# Substitutions in a minibinder against a Nudix hydrolase domain protein

## The starting design

The target is a Nudix hydrolase domain-containing protein from the Patescibacteria group, possibly a single domain of it, and the binder is a 90-residue minibinder. All structures and outcomes here come from prediction, and no binding was measured.

Target: MKKGVDYIGVTCVFYCHDGDGNFLLHQRSESCKDEQATWDCGGGSLEFGEEFDEGVRREIKEEYCTDVLDLKFAGVTNVRRRNWENLPTHWIALIFAALVDPSKVAIGDPEKMLQLGWFEPDQFPEPKHSMLIRHFNIVKQIIDREPN

Starting design: MDLEKFAESLSDEEVEAIEAFYKYLKGQTRATQNLILEVNNQGGGMSKADKAALLAFLKPILQFLRAINRVLRRILKLAEKKKKKKKKKR

Modelled complex:
Amino acid sequence: MKKGVDYIGVTCVFYCHDGDGNFLLHQRSESCKDEQATWDCGGGSLEFGEEFDEGVRREIKEEYCTDVLDLKFAGVTNVRRRNWENLPTHWIALIFAALVDPSKVAIGDPEKMLQLGWFEPDQFPEPKHSMLIRHFNIVKQIIDREPN
Amino acid sequence: MDLEKFAESLSDEEVEAIEAFYKYLKGQTRATQNLILEVNNQGGGMSKADKAALLAFLKPILQFLRAINRVLRRILKLAEKKKKKKKKKR
């Protein structure tokens, strides 16, 4: 059975940030199954038996080699798209803002990530992953309240 | 207490100046963070020892910038919350 194809999948989507309005993005490599070369935030499937925060912390450690200093849930949305095989997919996306120590960030999956960069939201680079802005708009509410 | 009184005493022009300085420092912080990423993840001809030395220099600079940013954020947050309603208009 394929997640998001044969049943509704759950994915954690996370915007790592420095607490000063700068956000971490990565550029997807040619080894990604879709949307190659686009700039995206991090994300990955929630695994069986994980709490939401466990899944996000695991994925951030895997993708960006760092621990999370503070984690905020930003919202939940349905994502209905088609995959690289043109099959309909349905994912529940859990959206998070994750405070990290920018000095400890590194590429954790070099096969799938060409590079990392820190950006302010008004200057997110092109080309953008198709969902990048939609999910970031959910996170923006937390930025405007900015806890320390 | 002292920081709150300081923020409450700021004129609109002083708040604007602090906002501009904070915006400038956020950019410097981002540039420093990107330089650290470049040193960590770029393979270009730098030895392991040279990378370590450069990171040992850049990381304290980043930490210092981030400390200033926390203070400026706190001042601006306090200044925004003072609410002009506490001041009687003429």
């Amino acid at each position: 059975m394929k997640k998001g194809v044969d049943y509704i999948g759950v994915t954690c989507v996370f915007y790592c940030h420095d607490g000063d309005g700068n956000f971490l993005l990565h550029q997807r490599s040619e080894s990604c199954k879709d949307e190659q070369a686009t700039w995206d935030c991090g994300g990955g499937s929630l695994e069986f038996g994980e709490e939401f925060d466990e899944g996000v912390r695991r994925e951030i450690k895997e993708e960006y080699c760092t621990d999370v200093l503070d984690l905020k849930f930003a919202g939940v949305t349905n994502v209905r798209r088609r995959n690289w095989e043109n099959l309909p997919t349905h994912w529940i996306a859990l959206i998070f803002a994750a405070l990290v120590d920018p000095s400890k960030v590194a590429i954790g999956d070099p096969e799938k990530m060409l590079q990392l960069g820190w950006f302010e939201p008004d200057q997110f680079p092109e080309p953008k992953h198709s969902m990048l802005i939609r999910h970031f708009n959910i996170v923006k509410q937390i930025i405007d309240r900015e806890p320390n | 207490m002292d920081l709150e009184k300081f923020a409450e005493s700021l004129s609109d022009e002083e708040v604007e100046a602090i906002e501009a300085f904070y915006k400038y420092l956020k950019g410097q912080t981002r540039a420093t963070q990107n330089l650290i990423l470049e040193v960590n993840n770029q393979g270009g001809g730098m030895s392991k020892a040279d990378k370590a030395a450069l990171l040992a220099f850049l990381k304290p600079i980043l930490q210092f910038l981030r400390a200033i940013n926390r203070v400026l954020r706190r001042i601006l947050k306090l200044a925004e919350k003072k609410k002009k309603k506490k001041k009687k208009k003429r």

Binder helix 2 lies along the target's L116–F119 strand and reaches E120 and I107. Helix 3 crosses the target loop bearing P102 and S103, and both helices meet the acidic target loop spanning D18–N22. Each candidate is made from the current lead, initially the starting design, and compared with it. Substitutions are always in the binder, and the residues they contact are the target's.

## The strand and the acidic loop

K26->Y + L37->H + R66->K alters a lysine resting on target D20, a leucine covering L116–W118, and an arginine touching P102 and the D18 backbone. The candidate ranks far worse. It cannot be placed reliably, so contacts offer no explanation.

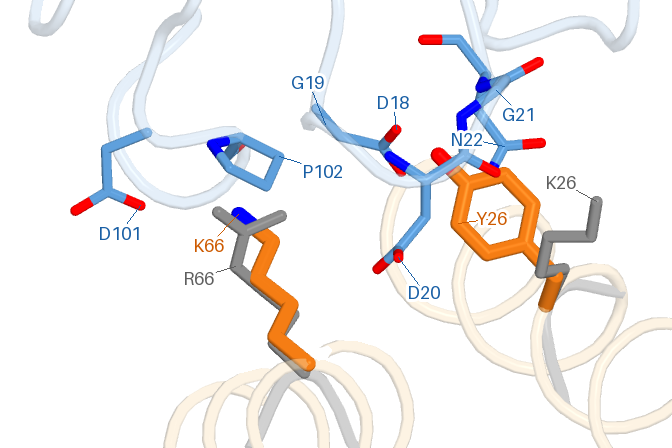
K26->Y and R66->K laid onto the earlier pose near target D18–N22 and P102, with old side chains gray, new ones orange and target residues blue. Only one of the repeated predictions is pictured each time, with dashes for its possible hydrogen bonds; only those that persist from model to model count as bonds in the text.

Q33->Y + L37->I + N69->F replaces L37 and the hydrogen-bond partners of target D18 and D20. It ranks worse. Y33 keeps its bond, but I37 trades G117 for V105, and F69 only leans on D20, which also loses its bond to binder Y22. Leaving that carboxylate short of donors may outweigh gains elsewhere.

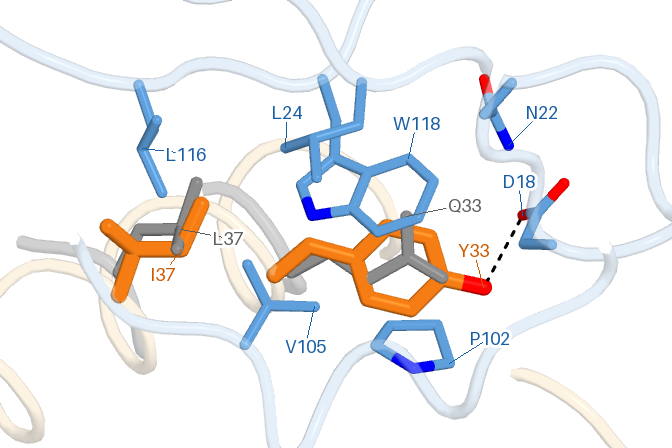
Q33->Y and L37->I beside target D18, P102, V105, L116 and W118.

In N34->M + R73->K, the asparagine bonds to the target's W118 backbone, while the arginine bonds to the G19 backbone and pairs with D20. The result ranks far worse, with no dependable pose. Methionine cannot reproduce the amide's bonding, though either substitution could be responsible.

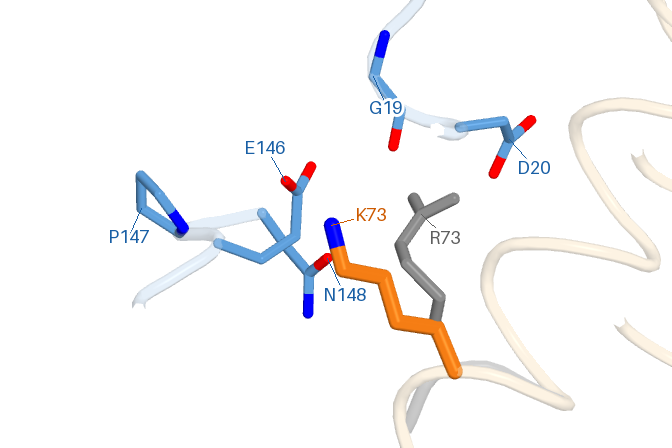
R73->K laid onto the earlier pose near target G19, D20 and N148.

R30->A + L37->K + R66->K changes positions 37 and 66 along with an arginine that bonds to target N22, lies against W118 and F119, and pairs with E120. This ranks far worse, and its placement is uncertain. Shortening R30 and putting charge on a hydrophobic patch are both plausible costs.

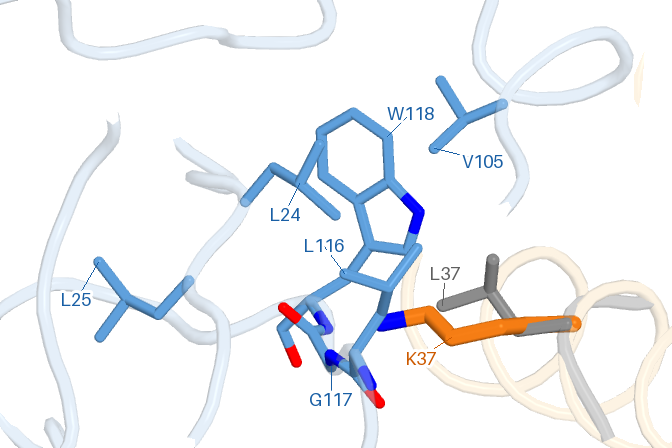
L37->K laid onto the earlier pose near target V105 and L116–W118.

K26->R + N40->V + R66->K involves the lysine on target D20, an asparagine grazing V105, and the arginine at D18 and P102. It ranks better and becomes the current lead. R26 stays on D20 and bonds to N22 through its own backbone, V40 settles on A106, and K66 adds a salt bridge to D20. The added nonpolar contact and charge pairing may both help.

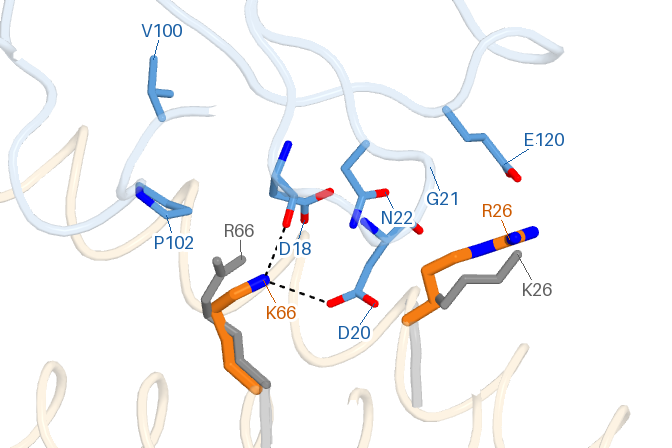
R66->K and K26->R near target D18, D20, N22 and P102.

## The P102–S103 loop and the helix 2 face

L62->F + Q63->M + E80->K affects a leucine on target S103, a glutamine just reaching D101 and S103, and a glutamate without a lasting contact. The candidate ranks far worse. F62 adds P102, but M63 disengages and K80 finds no partner. Binder K66 leaves P102 and Q33 loses D18, suggesting that the ring crowds its neighbors.

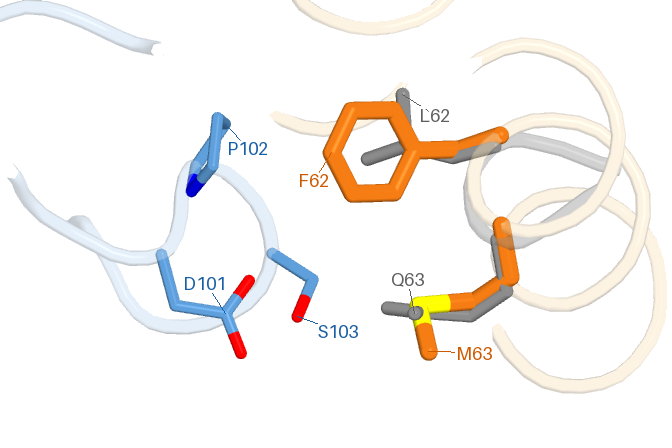
L62->F and Q63->M beside target D101–S103.

Y22->H + L37->V + K77->G changes a donor to target D20, the leucine now spanning V105 and L116–W118, and a lysine with no steady partner. It ranks worse. H22 loses D20 and V37 retains only L116, probably because both are too short. G77 makes no regular contact and may loosen the helix.

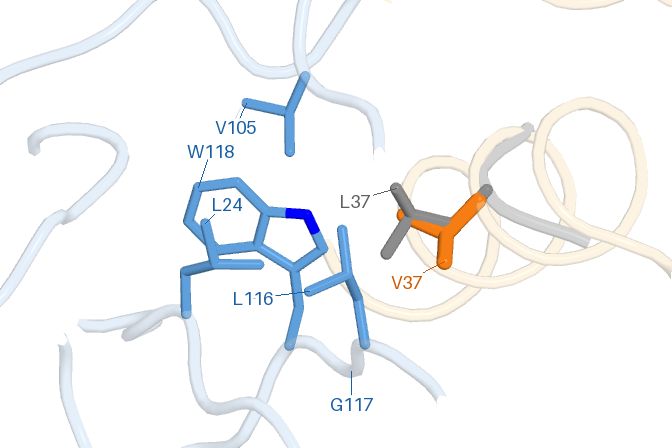
L37->V near target V105 and L116–W118.

Q33->L + K66->N + N69->K replaces three residues that hydrogen-bond to target D18 or D20. The outcome ranks far worse. L33 contacts N22, P102 and W118 without bonding to D18, N66 bonds to D20 without a charge, and K69 turns to E120. Binder Y22 and R26 also leave D20, implying a disturbed hold on the loop.

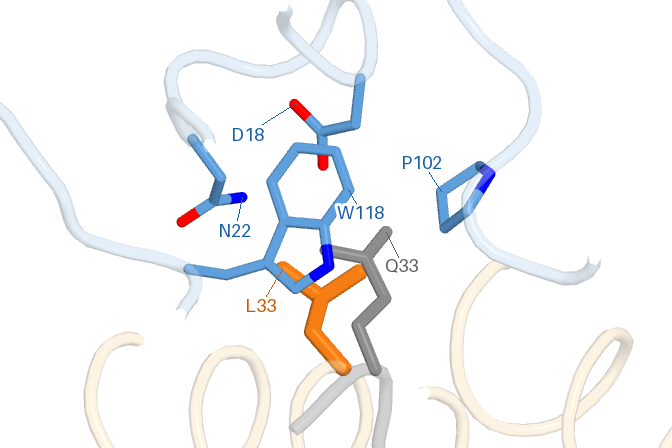
Q33->L among target D18, N22, P102 and W118.

R26->E + K59->L exchanges the arginine at target D20 and N22 and a lysine bonded to the S103 backbone. This candidate ranks far worse. No trustworthy pose emerges, but glutamate would be expected to repel D20, and leucine has no side-chain donor for S103.

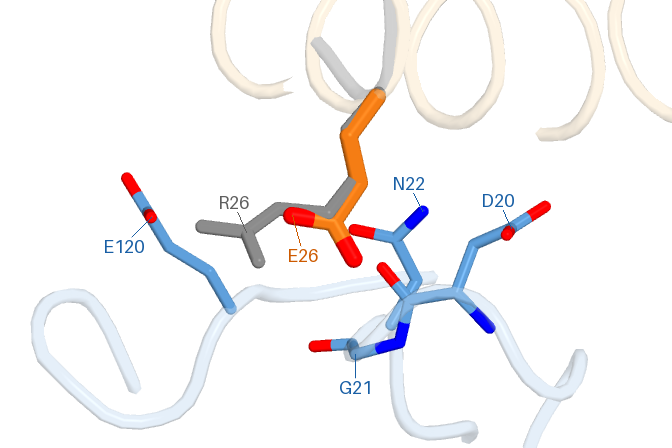
R26->E laid onto the earlier pose near target D20, N22 and E120.

Y22->R + L37->H + V40->Y alters the binder's contacts with target D20, the strand and A106, respectively. It ranks far worse and finds no convincing position. Both L37->H candidates behave this way, hinting that a polar ring suits the patch poorly, although neither isolates it.

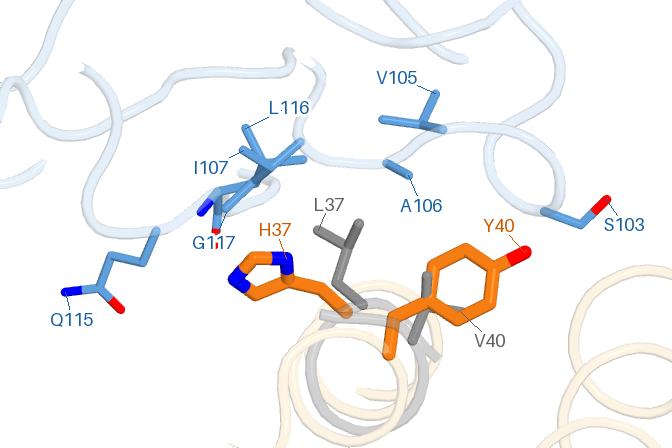
L37->H and V40->Y near target V105–I107 and L116.

## Polar contacts along both loops

K59->N + N69->K swaps the hydrogen-bond partners of the target's S103 backbone and D20. The pair ranks far worse. K69 forms a salt bridge with D20, but N59 scarcely reaches S103, and the Q33–D18 and R26–N22 bonds to the target disappear. One new ion pair apparently cannot offset these losses.

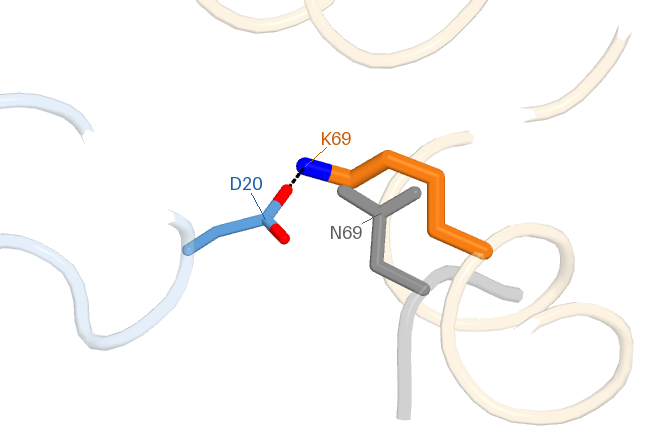
N69->K beside target D20.

Q33->S + K66->R changes a glutamine touching target D18, P102 and W118 and a lysine touching D18, D20 and P102. It ranks better, and the candidate takes over as the current lead. S33 contacts only W118. The restored R66 stays on P102 and now pairs with D101, while binder Q63 bonds to D101 and S103. The smaller serine may let helix 3 settle against this loop, though the two effects are not separated.

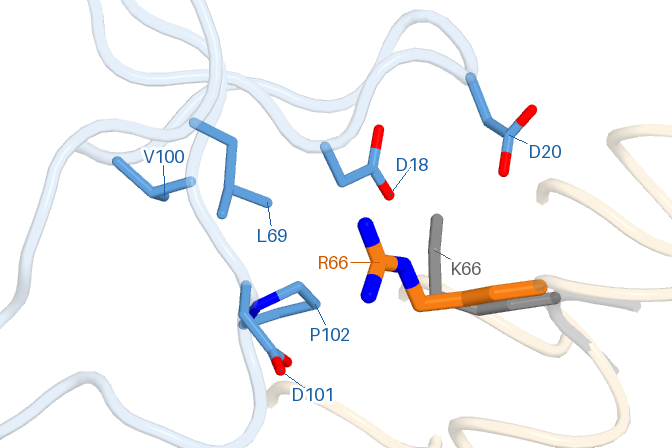
K66->R near target D18, D20, D101 and P102.

K59->R + N69->I again replaces the partners of target S103 and D20, and ranks worse. R59 preserves the lysine's contacts, whereas I69 lies against D20 without bonding, and binder Y22 loses its bond there too. The isoleucine is therefore the likelier cause.

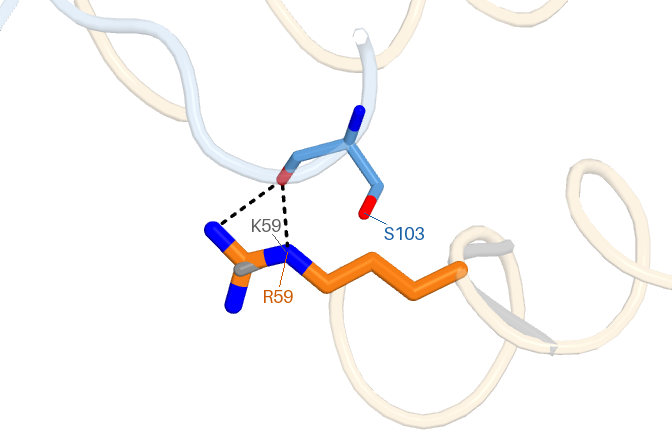
K59->R beside target S103.

N34->D + R73->K alters the residues bonded to the target backbone at W118 and G19. The candidate ranks far worse. D34 hardly meets W118, and K73 abandons G19 and D20 for the N148 backbone. Aspartate lacks the amide donor and lysine the broad guanidinium group, so both losses may matter.

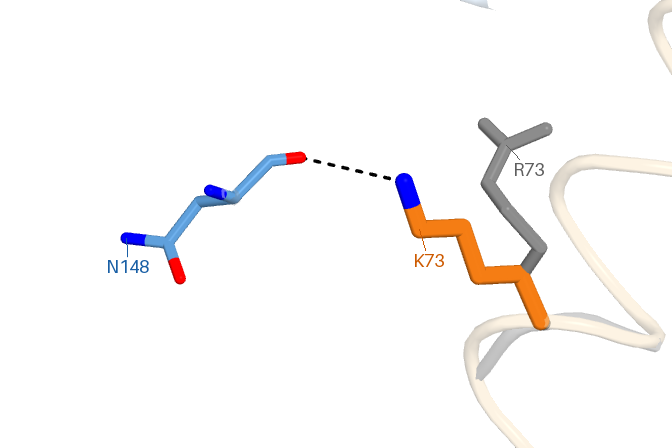
R73->K near target N148, with the old binder laid onto the new pose.

F57->R + K59->R combines a position without a stable target contact and the lysine on S103. It ranks about the same, and the current lead stays. R57 remains unengaged and R59 keeps the backbone bond, suggesting that either long, basic side chain serves at 59.

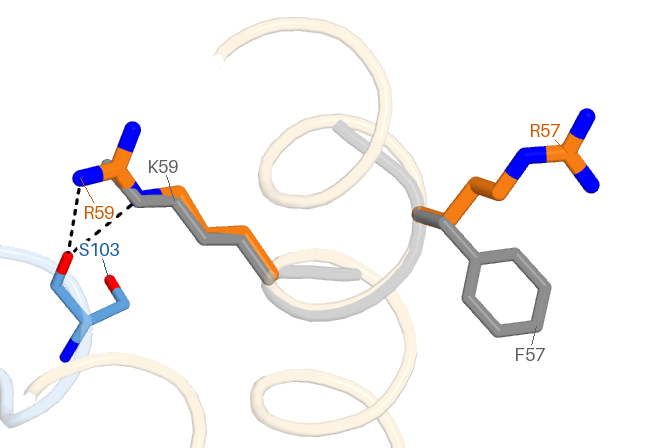
K59->R and F57->R, with target S103.

## Around W118 and along helix 3

R26->H + S33->V replaces the arginine at target D20 and N22 and the serine on W118. This ranks far worse, and the pose is unresolved. Weaker positive charge near D20 or branching near W118 could contribute, but no contacts are available to tell.

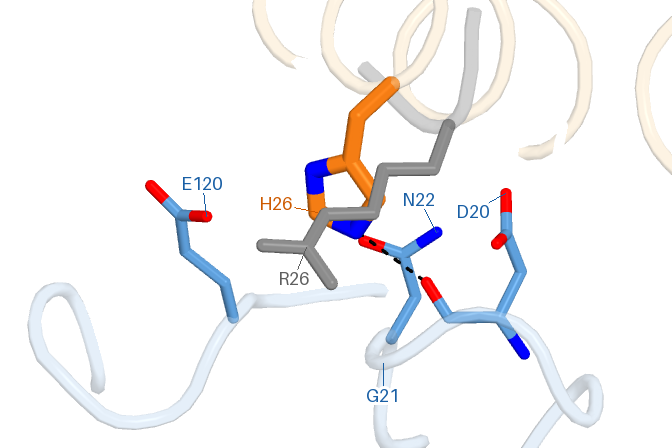
R26->H near target D20, N22 and E120.

S33->I + N41->L + K59->H changes that serine and two residues bonded to the target backbone, at I107 and S103. It ranks far worse. I33 adds P102 and L41 adds L116, but both backbone bonds vanish. Binder L37 loses V105 and G117, and V40 leaves A106, as if the extra nonpolar bulk displaces helix 2.

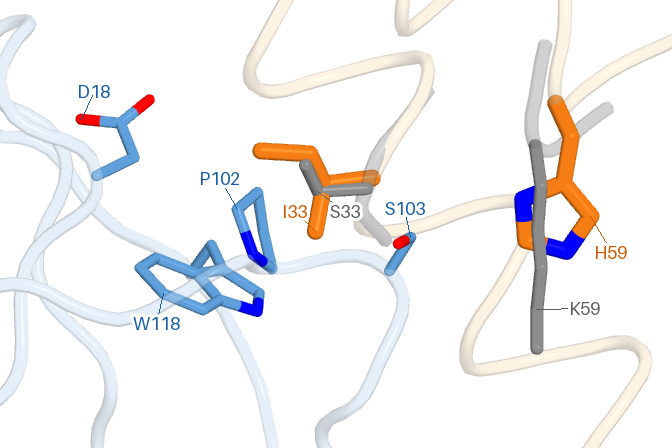
S33->I and K59->H near target P102, S103 and W118.

R66->E + N69->K + R73->N alters the partner of target D101 and two partners of D20. The combination ranks far worse. K69 pairs with D20, but E66 brings negative charge close to D101, which loses its bond to binder Q63, and N73 merely brushes N148. Repulsion and the loss of both arginine salt bridges probably dominate.

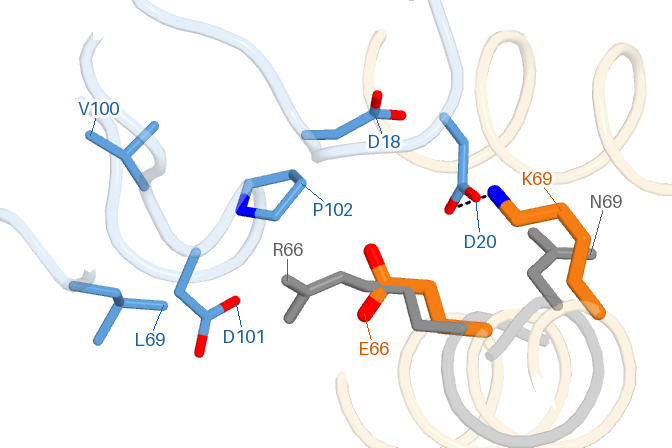
R66->E and N69->K near target D18, D20, D101 and P102.

K59->R + R70->H replaces the lysine on target S103 and an arginine with no persistent contact. Its rank is essentially unchanged, so it is not adopted. R59 again holds S103 and H70 stays unengaged, consistent with an unaltered interface.

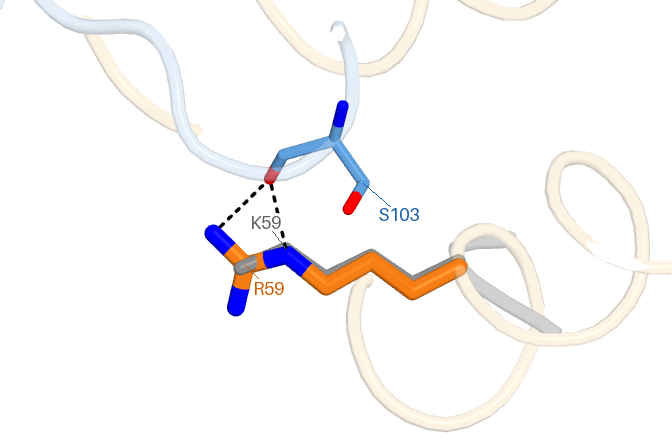
K59->R next to target S103.

## The resulting design

The best design carries K26->R + Q33->S + N40->V, with position 66 back to arginine. It ranks far better than the starting design, and its interface is predicted with confidence.

Final design: MDLEKFAESLSDEEVEAIEAFYKYLRGQTRATSNLILEVVNQGGGMSKADKAALLAFLKPILQFLRAINRVLRRILKLAEKKKKKKKKKR

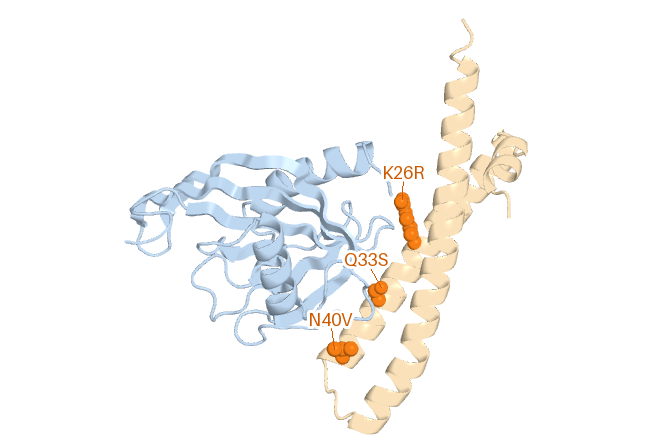
The final complex, with the target pale blue, the binder pale orange and side chains that differ from the start as orange spheres.

## What the target wants from a binder

Because every candidate combines substitutions, single-position preferences are inferences. Along the target strand and its neighboring loop, the predictions favor leucine at binder position 37 over V105 and L116–W118, valine at 40 on A106, and a small serine at 33 beside W118. Asparagines at 34 and 41 bond to the W118 and I107 backbones, and R30 links N22, W118 and E120.

Around target D20, the predictions favor donors and positive charge from binder Y22, R26, N69 and R73. At target D101–S103, they favor lysine or arginine at 59, L62, Q63 and R66.

The predictions disfavor acidic residues facing target D20 or D101, nonpolar replacements for the hydrogen-bonding asparagines, and shorter, polar or beta-branched residues at 37. Added bulk at 33 or 62 and lysine at 69 or 73 also appear only in candidates that rank worse, even when they bring a new contact.